Substitutions in a minibinder against a DUF1492 protein

The target is a DUF1492 domain-containing protein from Bacillota.

Target sequence: MTAKEFLNQAYRLDQRIQSKIEQLNSLNTLATKATSTLSHMPKNPNKATSTMENTICKIIDLQHEINKDIDRLVDLKTEIVTAIKSVENKEYQTLLEKRYLCFETWEQIAVDMNYSLRWTHNLHGKALNDLSRNIN

Starting binder sequence: MDYIDIFKKFKRKLRRFLRRLVRIWRRFLRALKEIFRKFKSGGGEEEIARKFRKEFRKFDKEMKKELKKFLKEYKKIKKKR

Folding the sequences together gives this model.
Amino acid sequence: MTAKEFLNQAYRLDQRIQSKIEQLNSLNTLATKATSTLSHMPKNPNKATSTMENTICKIIDLQHEINKDIDRLVDLKTEIVTAIKSVENKEYQTLLEKRYLCFETWEQIAVDMNYSLRWTHNLHGKALNDLSRNIN
Amino acid sequence: MDYIDIFKKFKRKLRRFLRRLVRIWRRFLRALKEIFRKFKSGGGEEEIARKFRKEFRKFDKEMKKELKKFLKEYKKIKKKR
Repeated sequence: MTAKEFLNQAYRLDQRIQSKIEQLNSLNTLATKATSTLSHMPKNPNKATSTMENTICKIIDLQHEINKDIDRLVDLKTEIVTAIKSVENKEYQTLLEKRYLCFETWEQIAVDMNYSLRWTHNLHGKALNDLSRNIN
Repeated sequence: MDYIDIFKKFKRKLRRFLRRLVRIWRRFLRALKEIFRKFKSGGGEEEIARKFRKEFRKFDKEMKKELKKFLKEYKKIKKKR
């Protein structure tokens, strides 16, 4: 696994968590919308209540999945923070933190650090090389 | 460590949100079961429909409020990253 692949794991997991939160929002919206189309009493009350119980179960299942993903993200960020701290060069360390822990764009990093975009990418390459030596 | 603490705080808020969400759903389902039980024992269809719409409006308002609060908190956490 390359240093860049290792560092990008947190971003992918964060995107997965965001997707599951959007799934939760969509599930809740769909369920309330389906219920609101019943302007009169449902023709089969037992089916209606069973459907709502199934929705609650899906919400609980999504909650468990999101909690597991957040726990893993916390652990993964701890590993990434430890790896970045092993890079003695503070300039490299700061760039890696902004990119891979804060998810800043390259343009924002360049502004924050008062560098050109070209120099920012140059430093990124140097920081990755230094980090690669520290990863077993 | 600010990053790790932020996510731990978000995890607690997510658990609280989901607990409230489940509670709102269970309360609504319980109310519906009672309304439908009265329908089986010969209650008027129009009265039962009115009770159903009243309970749904309460449920929908509570759900929208909780979801909006949670999504606002989630957006704040993304900004701090």

Every structure and binding effect described here is computed, not measured.

What happens when the binder takes the substitutions F39K and F52I? F39, in its first helix, rests against target M41, and F52, in its second, against target L38.

Prediction: The mutant underperforms in silico, so the starting sequence remains the working design. No reliable pose emerges, and the loss cannot be assigned to either substitution.

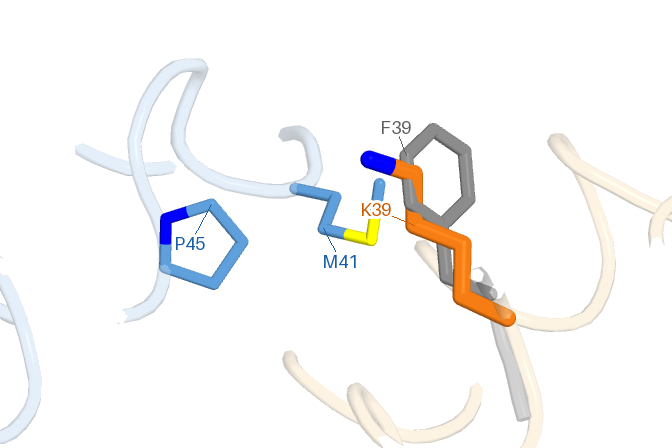
F39K overlaid on the earlier pose near target M41 and P45, with the old side chain gray, the new one orange and target residues blue. These views use one predicted model apiece and draw its polar contacts as dashes; the text goes by what most predictions agree on, which may be fewer bonds.

How do I4V and W25F fare together? In the first helix, I4 touches target T78, while W25 lies among target A31, T55, I56 and I59.

Prediction: The calculation disfavors the pair and cannot place the mutant with confidence. Both side chains shrink, which may leave nonpolar surface uncovered, and neither substitution is kept.

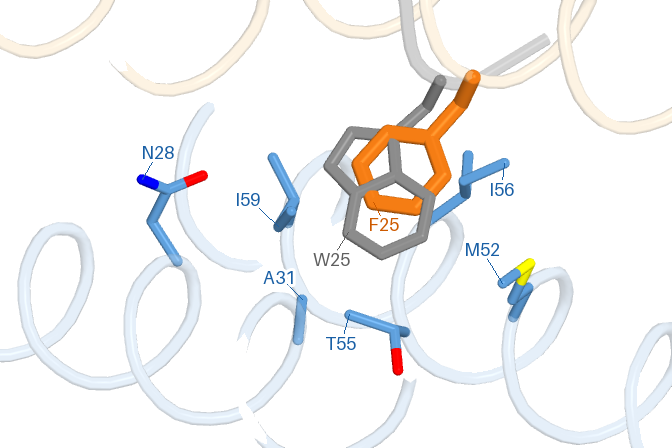
W25F with target N28, A31, M52, T55, I56 and I59.

What follows from F7Q and F36Y, both in the first helix? F7 lies against target K77, and F36 meets the target loop around P42 and P45.

Prediction: The modelled interaction gets weaker, and the pair is dropped. Added polarity at two packing sites could be the cause, but there is no dependable pose to check.

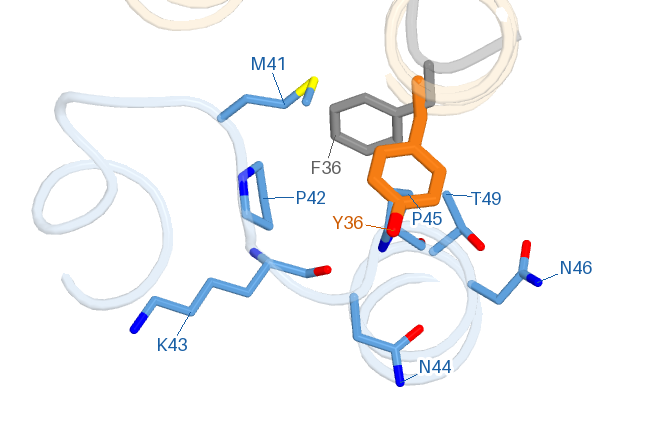
F36Y overlaid on the earlier pose, with target M41 through N46 and T49.

What is the effect of L18V with F39R? These first-helix positions contact target Q63 and M41, respectively.

Prediction: The pair is predicted to improve binding and enters the working design. V18 still touches target Q63, while R39 keeps target M41 and adds a hydrogen bond to the backbone of target P42. Binder F7 also gains target I70 and V74, and binder L14 gains target Q63. Arginine may suit this loop because its stem can pack while its tip bonds, though neither substitution can be credited alone.

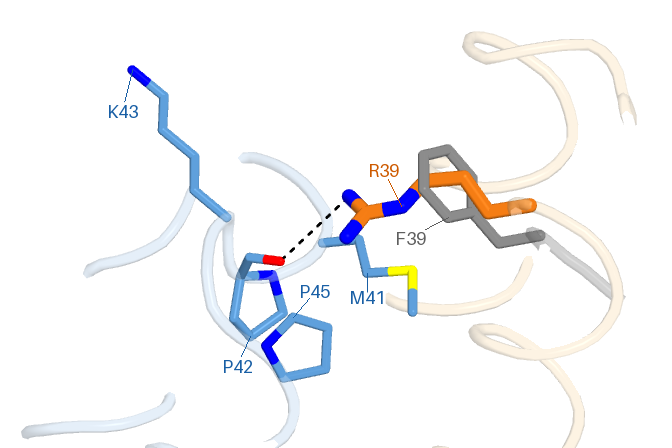
F39R with target M41, P42, K43 and P45.

How does the design respond to V18N, which puts an amide in place of the valine touching target Q63?

Prediction: The modelled interaction gets much weaker, and V18 stays. No trustworthy pose is found. With target I59 and I60 nearby, the amide may have to shed water without finding hydrogen-bond partners.

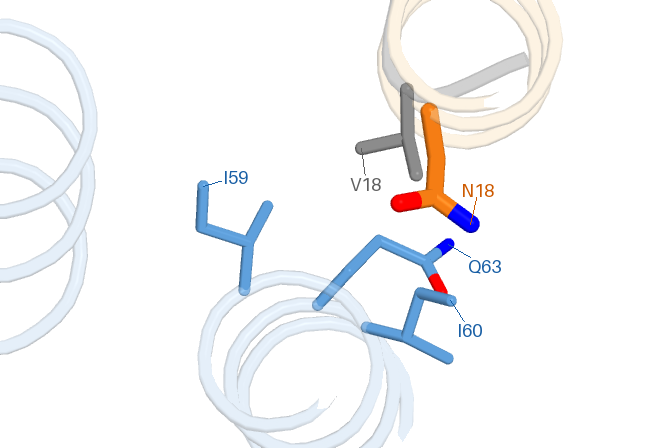
V18N with target I59, I60 and Q63.

What do L14Y and L67M do? First-helix L14 sits against target Q63 and I66, and second-helix L67 against target N25.

Prediction: This mutant is strongly disfavored by the calculation and is set aside. Tyrosine might crowd a site that fits leucine, but the pose is uncertain and the methionine could also contribute.

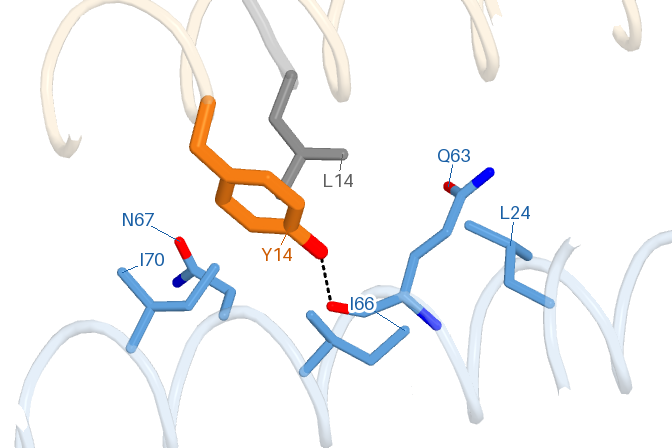
L14Y with target L24, Q63, I66, N67 and I70.

What comes of V22I with K78R? V22, in the first helix, contacts target I56 and I60, while K78, late in the second, hydrogen-bonds to target Q18.

Prediction: Computed binding is about the same, so the working design stands. I22 keeps both isoleucine partners. R78 bonds to and leans on target Q18 and forms a salt bridge with target D14. Both conservative substitutions seem tolerated, though the added contacts bring no clear benefit.

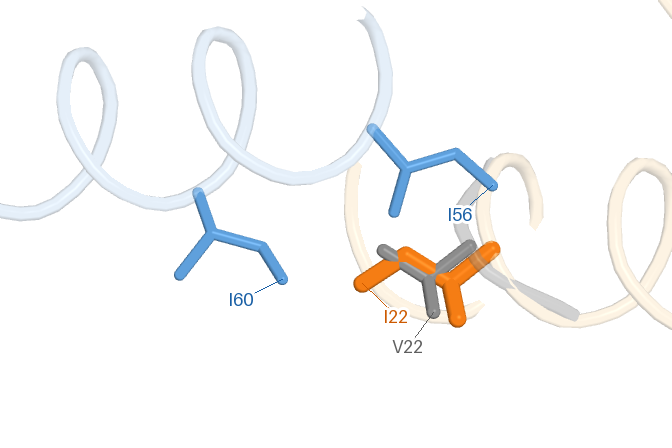
V22I with target I56 and I60.

What does F52Y do? It adds a hydroxyl to a second-helix ring that now rests on target M41 and P42.

Prediction: The calculation has no clear preference, and F52 is retained. Y52 keeps those partners, reaches target L38 and H40, and hydrogen-bonds to the L38 backbone. Among other shifts, binder R39 and K78 lose their hydrogen bonds to target P42 and Q18, so gains and losses may cancel.

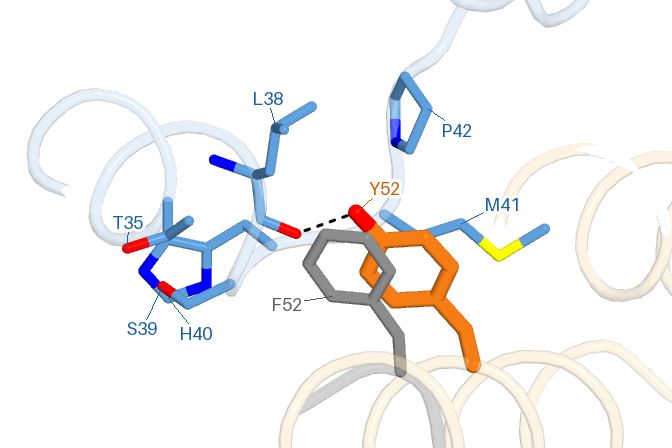
F52Y with target T35 and L38 through P42.

How does a mutant with R15E and L67S compare? First-helix R15 only grazes target Q63, and second-helix L67 touches target N25.

Prediction: It underperforms badly in silico, yields no credible pose and is discarded. Reversing a charge beside the interface or removing a nonpolar contact could each be costly, and this mutant cannot distinguish them.

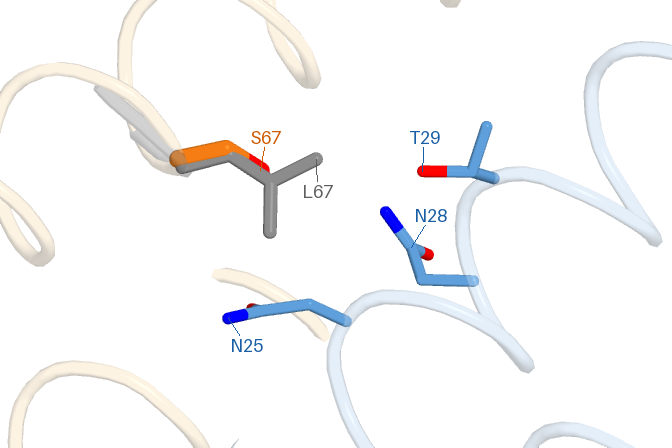
L67S overlaid on the earlier pose, with target N25, N28 and T29.

What about R81Q, at the binder's C-terminus? R81 forms a salt bridge with target D14, touches target F103 and lies near the positive charge of target K77.

Prediction: The modelled interaction gets much stronger, and R81Q joins the working design. Q81 hydrogen-bonds to target D14. Elsewhere, binder L67 gains target N28 and binder K78 loses its bond to target Q18. A neutral amide probably relieves repulsion from K77 while still offering D14 a partner.

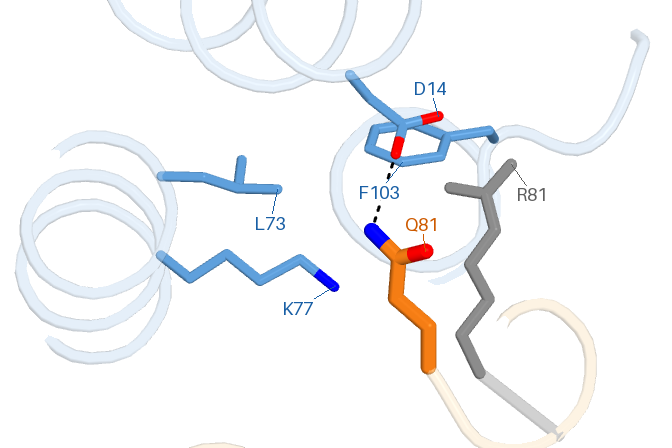
R81Q with target D14, L73, K77 and F103.

What does L67S do alone? In the working design, this second-helix leucine lies against target N28.

Prediction: Modelled binding is essentially unchanged, and L67 stays. S67 hydrogen-bonds to target N28, perhaps making up for the lost packing. This points toward R15E as the trouble in the earlier pair, although the background now differs by R81Q.

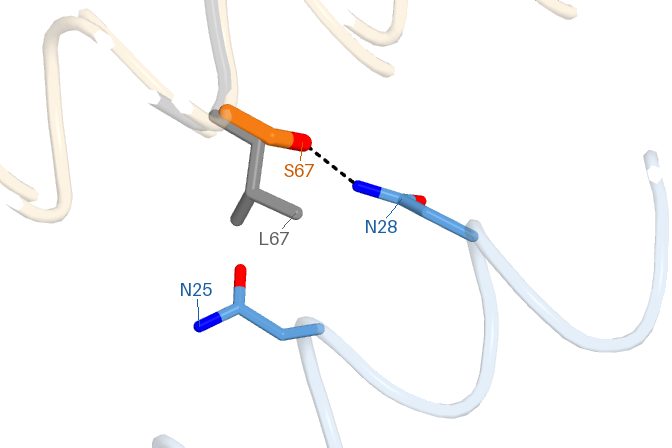
L67S with target N25 and N28.

What results from L32R, at a first-helix position that currently makes no consistent contact with the target?

Prediction: It is predicted to impair binding severely and is not kept. R32 hydrogen-bonds to target T49 and the backbone of target P45, while binder I35 loses target M41. These contacts hardly explain so large an effect, but confining a charge beside the loop may cost more than the bonds repay.

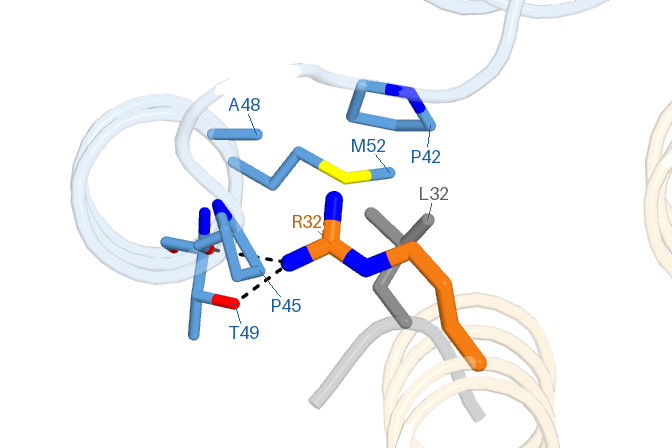
L32R with target P42, P45, A48, T49 and M52.

What happens with V18G and I48A? First-helix V18 touches target Q63, and second-helix I48 touches target M41.

Prediction: The mutant performs about level with the working design in silico and is not adopted. G18 only brushes target I60 and Q63, while A48 still reaches M41. Binder L14, W25 and F59 gain target N67, E53 and M52, respectively, which may compensate. The earlier V18N result therefore seems to reflect the amide more than the loss of valine.

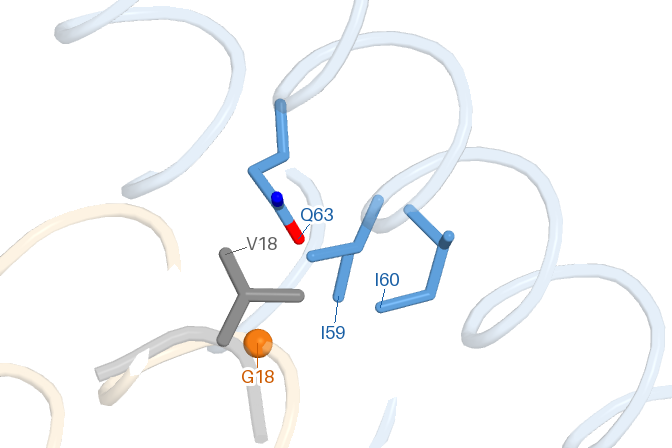
V18G with target I59, I60 and Q63.

How do F7H and R15N, both in the first helix, affect the design? F7 contacts target I70, L73 and V74, whereas R15 scarcely reaches target Q63.

Prediction: The mutant outperforms the working design in silico and replaces it. H7 holds on to target I70 and V74, and N15 hydrogen-bonds to target Q63 and N67. Binder Y3 gains target V81, binder L21 and W25 gain target N28, and binder L14 loses Q63. A short amide plausibly matches the two target amides while histidine preserves ring packing, but their contributions are not separated.

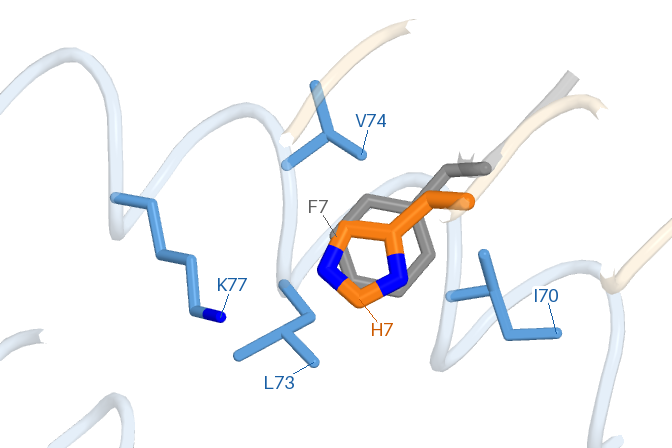
F7H with target I70, L73, V74 and K77.

What follows from F59P and F70M in the second helix? F59 rests on target T32, and F70 makes only glancing contact with target I21.

Prediction: The calculation heavily disfavors the pair, which is dropped. Neither new residue holds a steady target contact. Although some contacts form elsewhere, binder F52 loses target M41 and P42, and binder W25 loses its packing against target N28. Proline may distort the helix and shift F52, but its effect is not isolated.

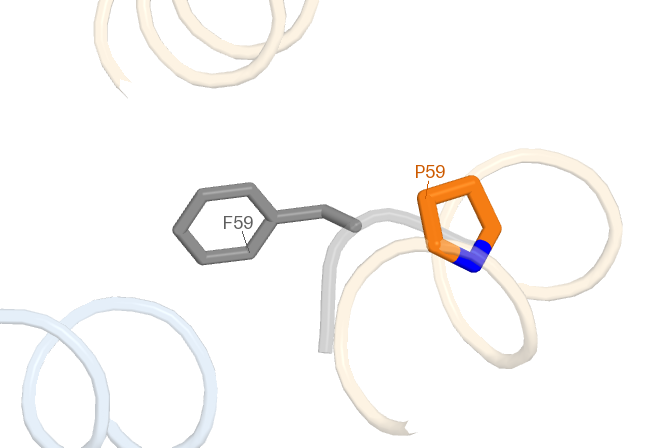
F59P with the old binder overlaid on the new pose and no target residue near enough to draw.

What is the effect of F52R? This second-helix phenylalanine now sits against target T35, M41 and P42.

Prediction: The substitution is predicted to impair binding, so F52 remains. R52 hydrogen-bonds to the backbone of target M41 but gives up the ring's packing. Binder L21 also loses target N28 and I59, and binder W25 loses its hydrogen bond to N28. Since tyrosine is tolerated here, the site probably prefers an aromatic face.

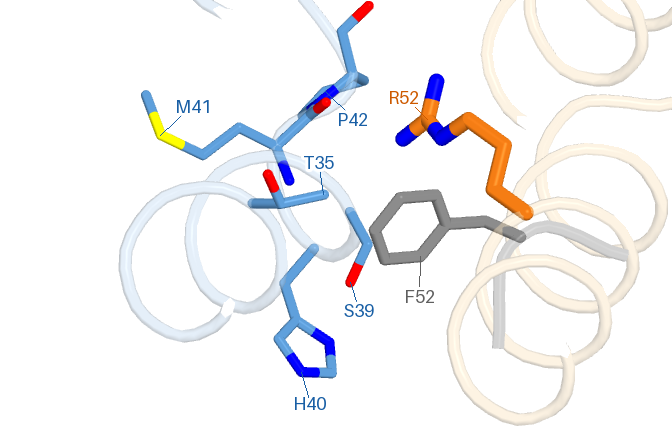
F52R with target T35 and S39 through P42.

The best design overall carries F7H, R15N, L18V, F39R and R81Q, and the calculation favors it over the start by a wide margin.

Final binder sequence: MDYIDIHKKFKRKLNRFVRRLVRIWRRFLRALKEIFRKRKSGGGEEEIARKFRKEFRKFDKEMKKELKKFLKEYKKIKKKQ

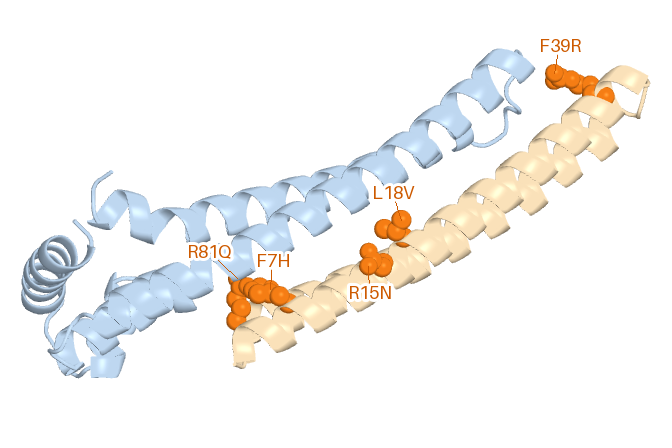
The whole final complex, with the target pale blue, the binder pale orange and side chains that differ from the start as orange spheres.

For this target, the predictions favor a long, mostly nonpolar helical face. Binder Y3, H7, F10 and L14 cover the target stretch from I66 to V81, while binder L21, V22, W25, F28 and L29 cover target M52 through I60. Binder I35, F36, I48 and an aromatic residue at 52 gather around target M41, and binder F56 and F59 meet target T32. Several of these roles rest on modelled contacts alone.

Polar groups are favored where they have suitable partners: a neutral amide at binder position 81 beside target D14 and K77 and, on the evidence of paired substitutions, asparagine at 15 for target Q63 and N67 and arginine at 39 for the target loop backbone. Binder K11, K33 and K78 form modelled salt bridges with target D71, E53 and D14, respectively.

The predictions argue against arginine at binder positions 32, 52 and 81 and asparagine at 18. With less certainty, they also discourage glutamate at 15, tyrosine at 14, a smaller ring at 25 and proline within the second helix. They favor adding hydrogen bonds where the surrounding packing can be preserved.